# Nanobody variants against an SMI1/KNR4 family protein

The target was an SMI1/KNR4 family protein from *Sandarakinorhabdus limnophila*.

Target sequence: MAESELESTEGRLETRLPAEYREAVLQFGLPRPTSALLEAIVDQELRLRDVSDFLSPSEIVSVTEDWRELVLPEQFVAFATDCMGNLFCFPKNSEASDELPVYYFNHDSGAVDKIASTSSQWIDEFCSVTPN

Starting nanobody, numbered sequentially along the chain: EVQLVESGGGLVQPGGSLRLSCAASGRTGAILYIGWFRQAPGQEREFVALIRWIGSGTDYSDSAKGRFTISRDNAKNTVYLQMNSLKPEDTGVYFCAARSAGRSEFDYWGQGTQVTVSS

Co-folded model of the target and the binder:
Amino acid sequence: MAESELESTEGRLETRLPAEYREAVLQFGLPRPTSALLEAIVDQELRLRDVSDFLSPSEIVSVTEDWRELVLPEQFVAFATDCMGNLFCFPKNSEASDELPVYYFNHDSGAVDKIASTSSQWIDEFCSVTPN
Amino acid sequence: EVQLVESGGGLVQPGGSLRLSCAASGRTGAILYIGWFRQAPGQEREFVALIRWIGSGTDYSDSAKGRFTISRDNAKNTVYLQMNSLKPEDTGVYFCAARSAGRSEFDYWGQGTQVTVSS
């Protein structure tokens, strides 16, 4: 994933992704959601959601724009999904920011839950899960 | 709106193989799943296989397990169904279908491609 692709995504959606998320994606990659990782989340009764995939820059655009025409409120930008098709989102943000809260959008009910106060909190919790 | 176009059907002998393709276009970012269904004359449509549009995850009917493989080429917005060890019972029209966000059922369907398995 190249920085220019993320910049194009941000320009298209008129938003800024949080700096820690950008760094994680560009430099290190986020941990892959393996079945062992997901089993550890369930076994340890963690409050994390079952992230199944992180969206590519083009998927961030297409999912966010296409879902906004159906069910997703305009203030959200999708960045990941779970195995049920629900979305992990940042709020739309016009200012450069190191941190944004993380929301979980349920496409069946329309419910929006804040699942982390900051993107770094969410990333740290996700990365700290130890597969069995 | 999503458009789905199937291709790759044809006549094949028992034990043979075919690969079906389903090309998706339009608002494909709203798709959750792409699936294959089939219908023999006088029969109801039956589920064959499905795949998540983003990420990994597949499911198969009992009759498809071990013989059919569903896959996706992200660059081409295309889903494939590799059908091996074909039997006369696999004969029918194969439909590609998509389930969109916020829907409880598959809401977009292709026109279908004929598969005929006979000697």

All structures and binding effects described here were computed, and none was measured experimentally.

## 1. S100L and A101P

When S100L and A101P were put into the binder's CDR3, predicted affinity fell sharply. Ser100 had made no steady contact, while Ala101 had rested against target Trp67. The variant could not be placed reliably on the target, and the earlier contacts did not explain why. The starting design remained the baseline.

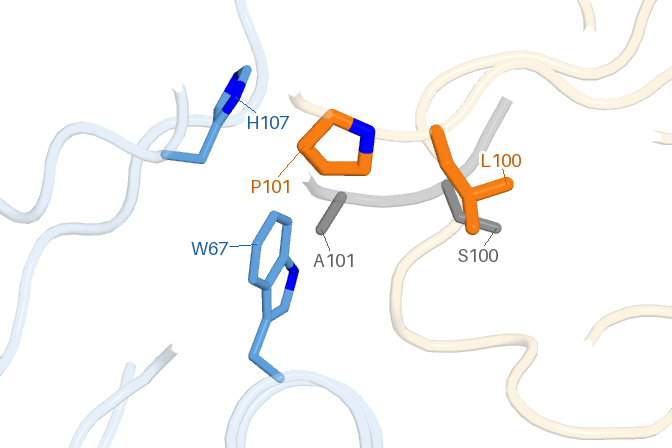
S100L and A101P near target Trp67 and His107, with old side chains in gray, new ones in orange and target residues in blue. Only one of the repeated predictions is pictured each time, with dashes for its possible hydrogen bonds; a bond that most other predictions lack is treated as absent in the text.

## 2. R52F and S56G

Introducing R52F and S56G into CDR2 gave an improvement in predicted binding. Arg52 had formed a salt bridge with target Asp53, hydrogen-bonded to Ser52 and the Asp82 backbone, and leaned on Cys83. Phe52 instead packed against target Met84, a suitably nonpolar partner. Ser56 had grazed target Asp53, whereas Gly56 grazed Cys83.

Elsewhere, binder Arg27 gained a salt bridge and Ala30 a backbone hydrogen bond, both with target Asp66, and binder Ile54 exchanged target Glu59 for Val63. Both changes entered the baseline, although their contributions could not be separated.

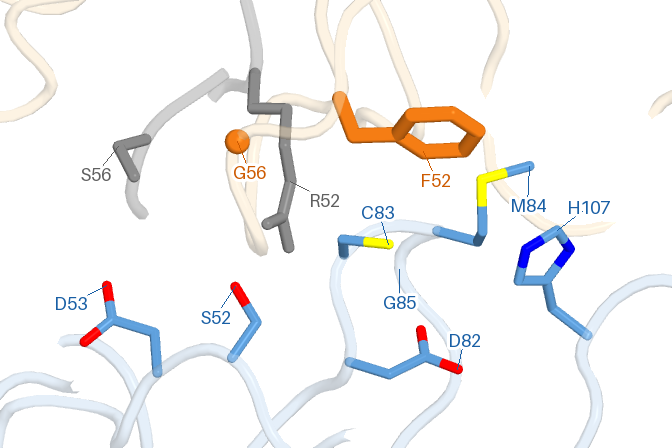
R52F and S56G with target Ser52, Asp53, Asp82, Cys83 and Met84.

## 3. F52D and G57N

The variant with F52D and G57N was predicted to be strongly affinity-lowering and was dropped. No dependable complex emerged. Asp52 put a charge where Phe52 had met target Met84, and Asn57 replaced a glycine that had shared a backbone hydrogen bond with target Cys83. Either change might have disturbed this close fit.

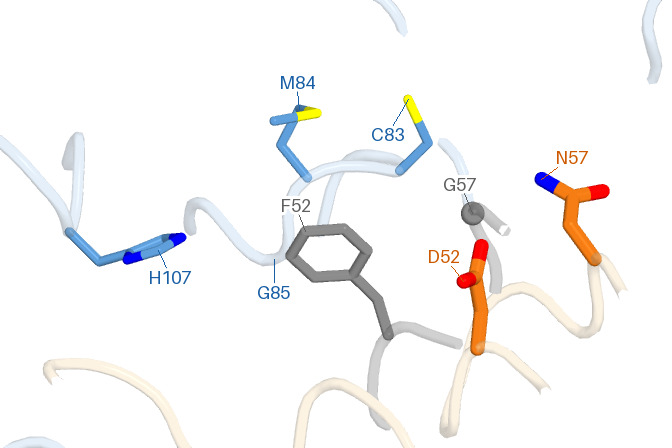
F52D and G57N beside target Cys83, Met84, Gly85 and His107.

## 4. A101P

With A101P alone in the binder, predicted affinity rose. Ala101 had packed only against target Trp67, whereas Pro101 also reached Leu70 and Val71. The ring probably covered this hydrophobic helical patch more fully and may have stiffened CDR3. The change was carried forward, and proline here was evidently not harmful in every setting.

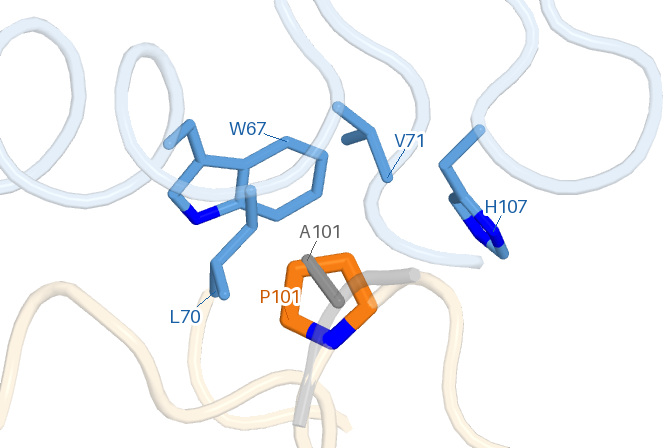
A101P with target Trp67, Leu70, Val71 and His107.

## 5. G56D

Introducing G56D brought a steep decline in predicted binding. Gly56 had only brushed target Arg32 and Cys83, and the aspartate variant had no credible binding arrangement despite the nearby arginine. This part of CDR2 may have depended on the small size or backbone freedom of glycine, which was retained.

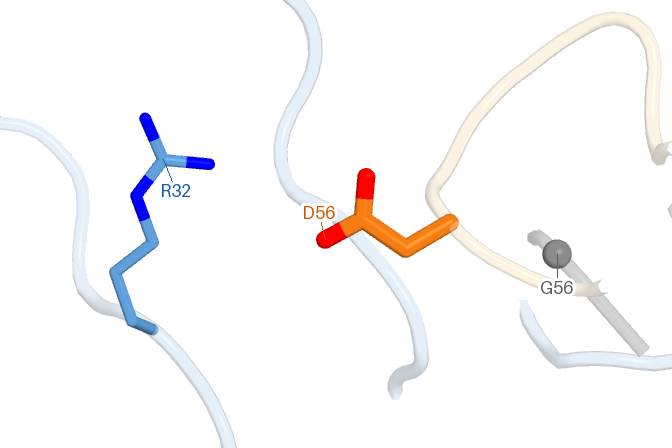
G56D near target Arg32.

## 6. A30M and L32W

The CDR1 variant carrying A30M and L32W was classed as strongly affinity-lowering in the predictions. The Ala30 backbone had hydrogen-bonded to target Asp66, and Leu32 had lain against target Trp67 and His107. With both side chains enlarged, the model found no convincing fit. Crowding at either site was plausible, and the baseline was unchanged.

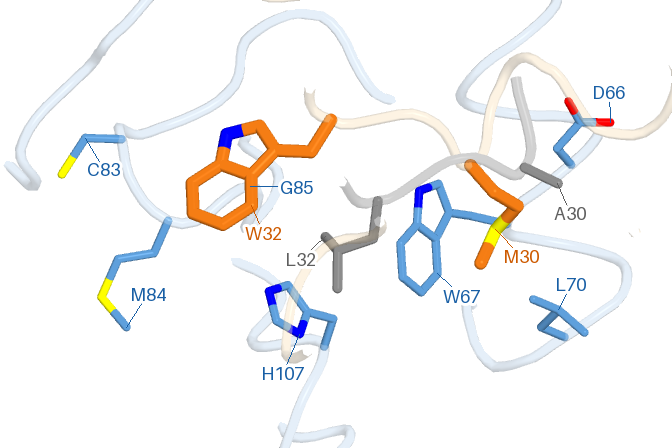
A30M and L32W with target residues including Asp66, Trp67 and His107.

## 7. R27E

When R27E was placed in CDR1, predicted affinity dropped steeply. Arg27 had formed salt bridges with target Asp66 and Glu69, and the variant lacked a well-defined bound position. Reversing the charge presumably turned attraction to this acidic helix into repulsion. Arginine was kept.

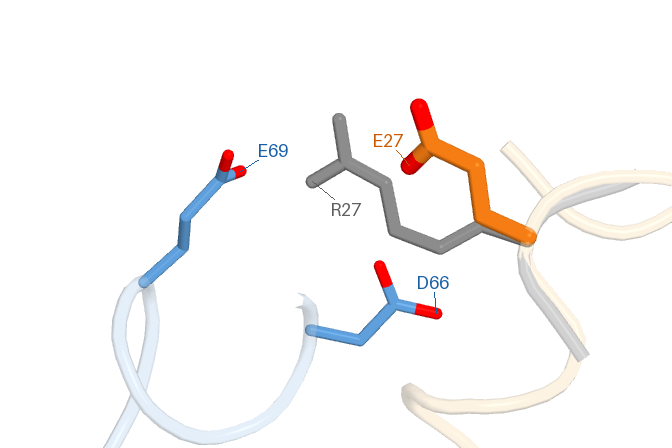
R27E laid onto the earlier design's pose, with target Asp66 and Glu69.

## 8. R27L and P101D

Introducing R27L with P101D produced a large decline in predicted binding, and neither was adopted. The complex could not be modelled with confidence. Leucine could not replace the salt bridges from Arg27 to target Asp66 and Glu69, while aspartate brought a charge to where Pro101 had covered target Trp67, Leu70 and Val71. Either mismatch might have sufficed.

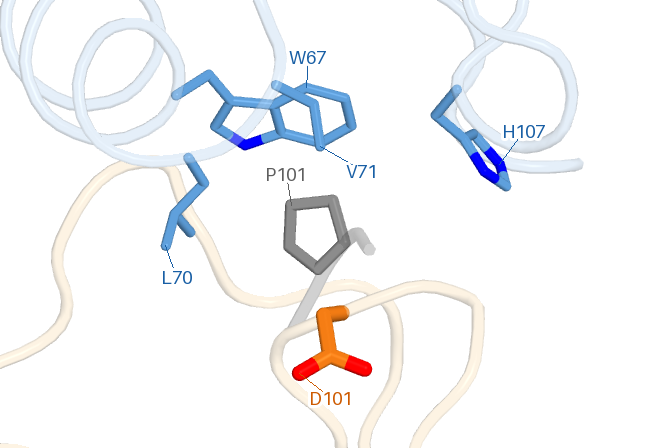
P101D laid onto the earlier design's pose, with target Trp67, Leu70, Val71 and His107.

## 9. G56W

Variant G56W was computed to be strongly affinity-lowering and was set aside. The light contacts of Gly56 with target Arg32 and Cys83 gave way to an uncertain placement of the whole binder. Since aspartate had fared similarly, limited room or a glycine-favoring loop shape seemed a likelier cause than charge.

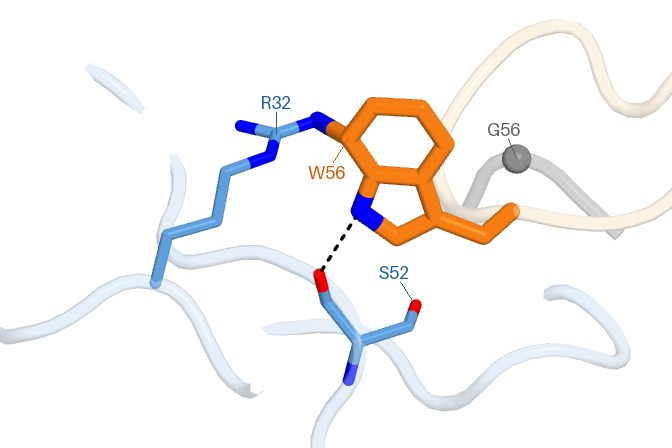
G56W near target Arg32 and Ser52.

## 10. F52L

When F52L was put into the binder, predicted affinity fell. Leu52 kept the contacts of Phe52 with target Cys83 and Met84 and added Gly85. Binder Arg27 gained packing against target Glu69, Arg99 gained a salt bridge with target Asp108, and Ile54 moved from target Val63 to Glu59.

However, backbone hydrogen bonds from binder Ala30 to target Asp66 and from binder Gly55 to target Ser52 were lost. The flat phenyl ring may have seated the loops better than a branched side chain, and it stayed in the baseline.

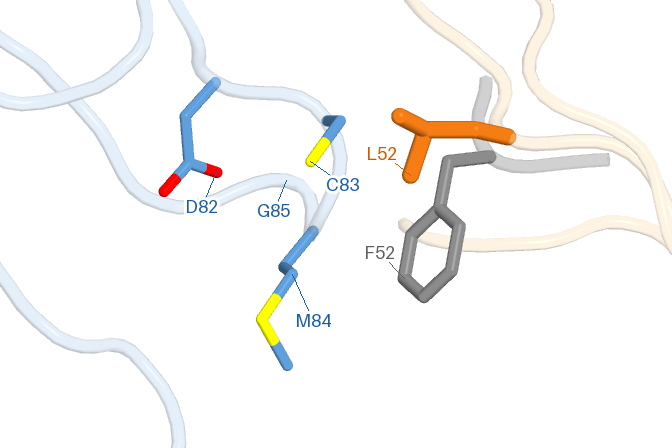
F52L with target Asp82, Cys83, Met84 and Gly85.

## 11. G29L

Introducing G29L led to a pronounced decline in predicted binding. The Gly29 backbone had hydrogen-bonded to target Asp66 and Trp67, but the leucine variant settled into no reliable position. A side chain probably prevented CDR1 from approaching the helix so closely, and the change was discarded.

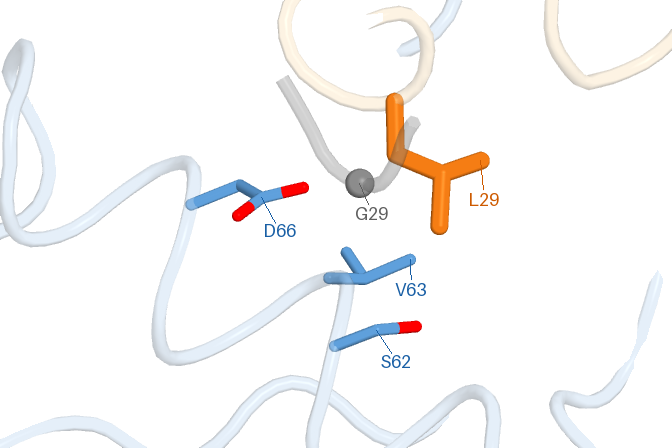
G29L beside target Ser62, Val63 and Asp66.

## 12. F52Y

Variant F52Y was predicted to be strongly affinity-lowering. Phe52 had packed against target Cys83 and Met84, and adding a single hydroxyl left the binding arrangement unresolved. The site may have offered that group neither room nor a hydrogen-bonding partner. Phenylalanine was retained.

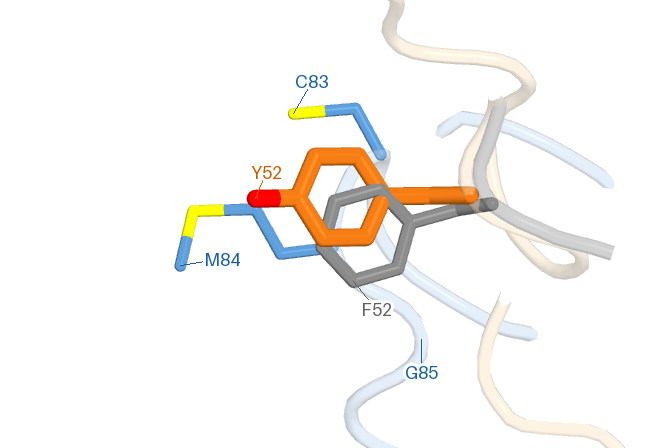
F52Y laid onto the earlier design's pose, with target Cys83, Met84 and Gly85.

## 13. G29Q and G55Y

With G29Q and G55Y in the binder, predicted affinity fell sharply, and no trustworthy complex was obtained. Both glycines had bonded through their backbones, Gly29 to target Asp66 and Trp67, and Gly55 to target Ser52. Added side chains may have obstructed either approach, as suggested earlier by G29L. Neither change was kept.

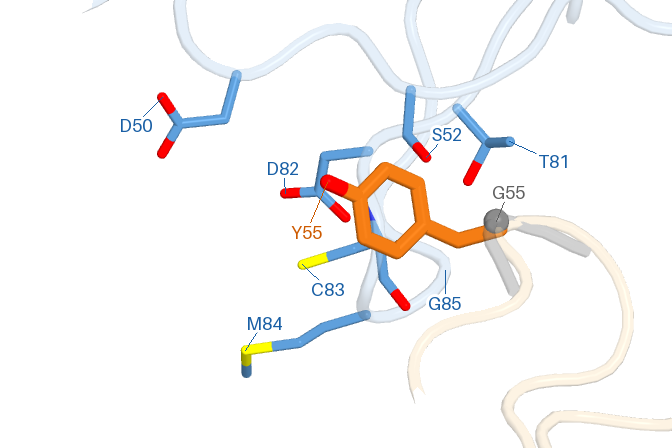
G55Y laid onto the earlier design's pose, with target residues including Asp50, Ser52, Thr81 and Asp82.

## 14. R27Y and A30I

Introducing R27Y and A30I gave a large decline in predicted binding, leaving the baseline as it was. The variant had no clear position on the target. Tyrosine lacked the charge that had paired Arg27 with target Asp66 and Glu69, and branched isoleucine may have crowded the backbone hydrogen bond from position 30 to Asp66. The two effects were not distinguishable.

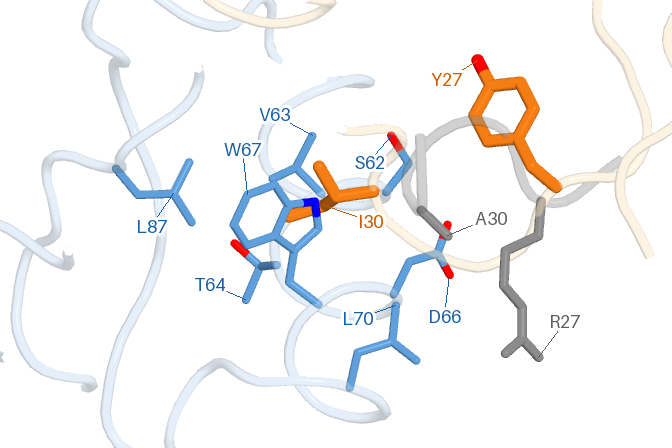
R27Y and A30I laid onto the earlier design's pose, with target residues including Val63, Asp66, Trp67 and Leu70.

## 15. I54H and S100L

The variant with I54H and S100L was predicted to be affinity-enhancing and became the baseline. His54 kept the packing of Ile54 against target Leu55, Val63 and Thr81 and added Glu59, a plausible neighbor for a polar ring. Leu100 packed against target Leu70, which serine had only skimmed, extending the hydrophobic contact beside Pro101. Binder Ala30 also gained packing against target Asp66.

Neither change could be credited alone. Leu100 and Pro101 had fared poorly together in variant 1, so their effect apparently depended on the CDR2 sequence.

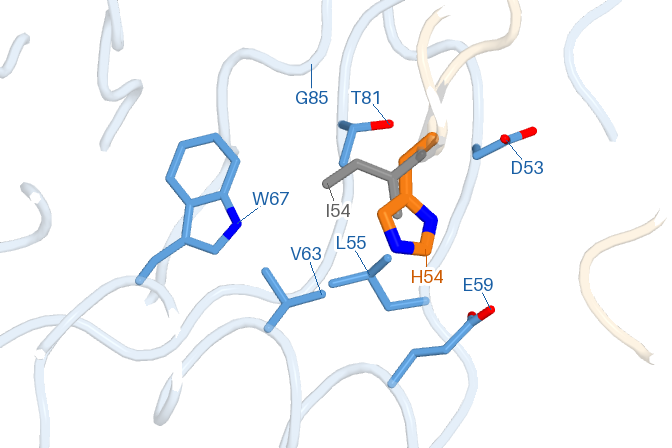
I54H with target residues including Leu55, Glu59, Val63 and Thr81.

## 16. R27A and G102L

When R27A and G102L were put into the binder, predicted affinity fell steeply. Gly102 had just reached target Val71, whereas Leu102 packed against Val71, His107 and Asp108. Ala27, however, lost the salt bridges with target Asp66 and Glu69 and merely grazed Asp66, and binder Ala30 lost its backbone hydrogen bond to Asp66. The CDR1 losses probably outweighed the new packing, although G102L was not tested alone. Both changes were dropped.

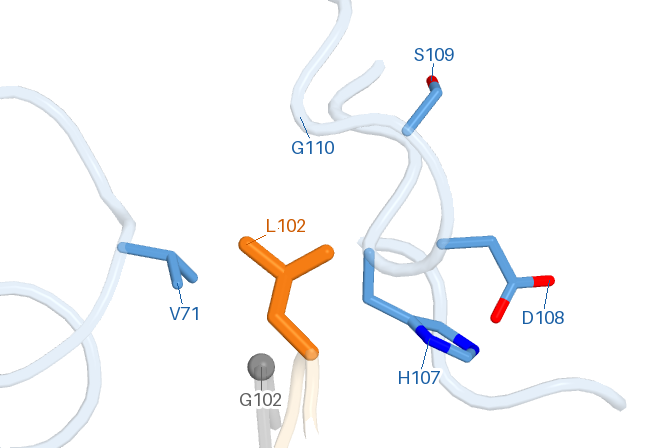
G102L with target Val71, His107, Asp108, Ser109 and Gly110.

## Final design and target preferences

The best design was variant 15, carrying R52F, I54H, S56G, S100L and A101P. Its predicted binding was far better than that of the starting nanobody, and its modelled interface was moderately confident.

Final sequence: EVQLVESGGGLVQPGGSLRLSCAASGRTGAILYIGWFRQAPGQEREFVALIFWHGGGTDYSDSAKGRFTISRDNAKNTVYLQMNSLKPEDTGVYFCAARLPGRSEFDYWGQGTQVTVSS

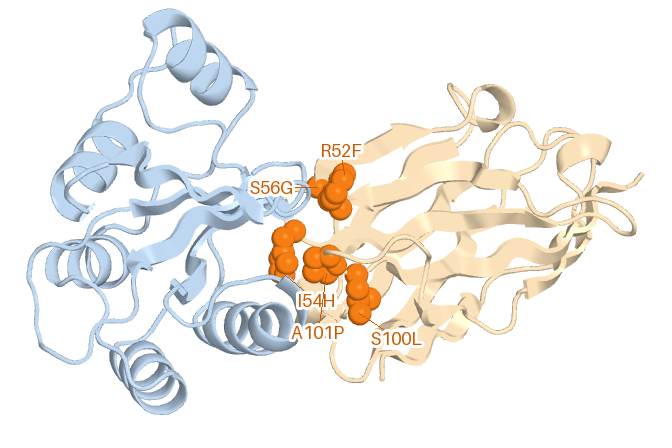
The final complex, with the target in pale blue, the binder in pale orange and side chains differing from the start as orange spheres.

In CDR1, the predictions favored Arg27 opposite target Asp66 and Glu69, with small Gly29 and Ala30 letting the backbone bond to the helix. Binder Leu32 lay against target Trp67, Gly85 and His107. In CDR3, they favored nonpolar Leu100 and Pro101 over the target patch of Trp67, Leu70 and Val71.

In CDR2, they favored Phe52 against target Met84, over both leucine and tyrosine, and accommodated His54 among target Leu55, Glu59, Val63 and Thr81. Glycines at 55 and 57 made backbone bonds to target Ser52 and Cys83, with Gly56 preferred between them. Framework Arg72, which was never varied, formed a salt bridge with target Asp53.

The predictions disfavored losing the positive charge at binder position 27, adding a hydroxyl to Phe52, and placing larger side chains at 29 or 56. Bulk at 30, 32, 55 or 57 and acidic residues at 52 or 101 also appeared unfavorable, although each was tested only alongside another change.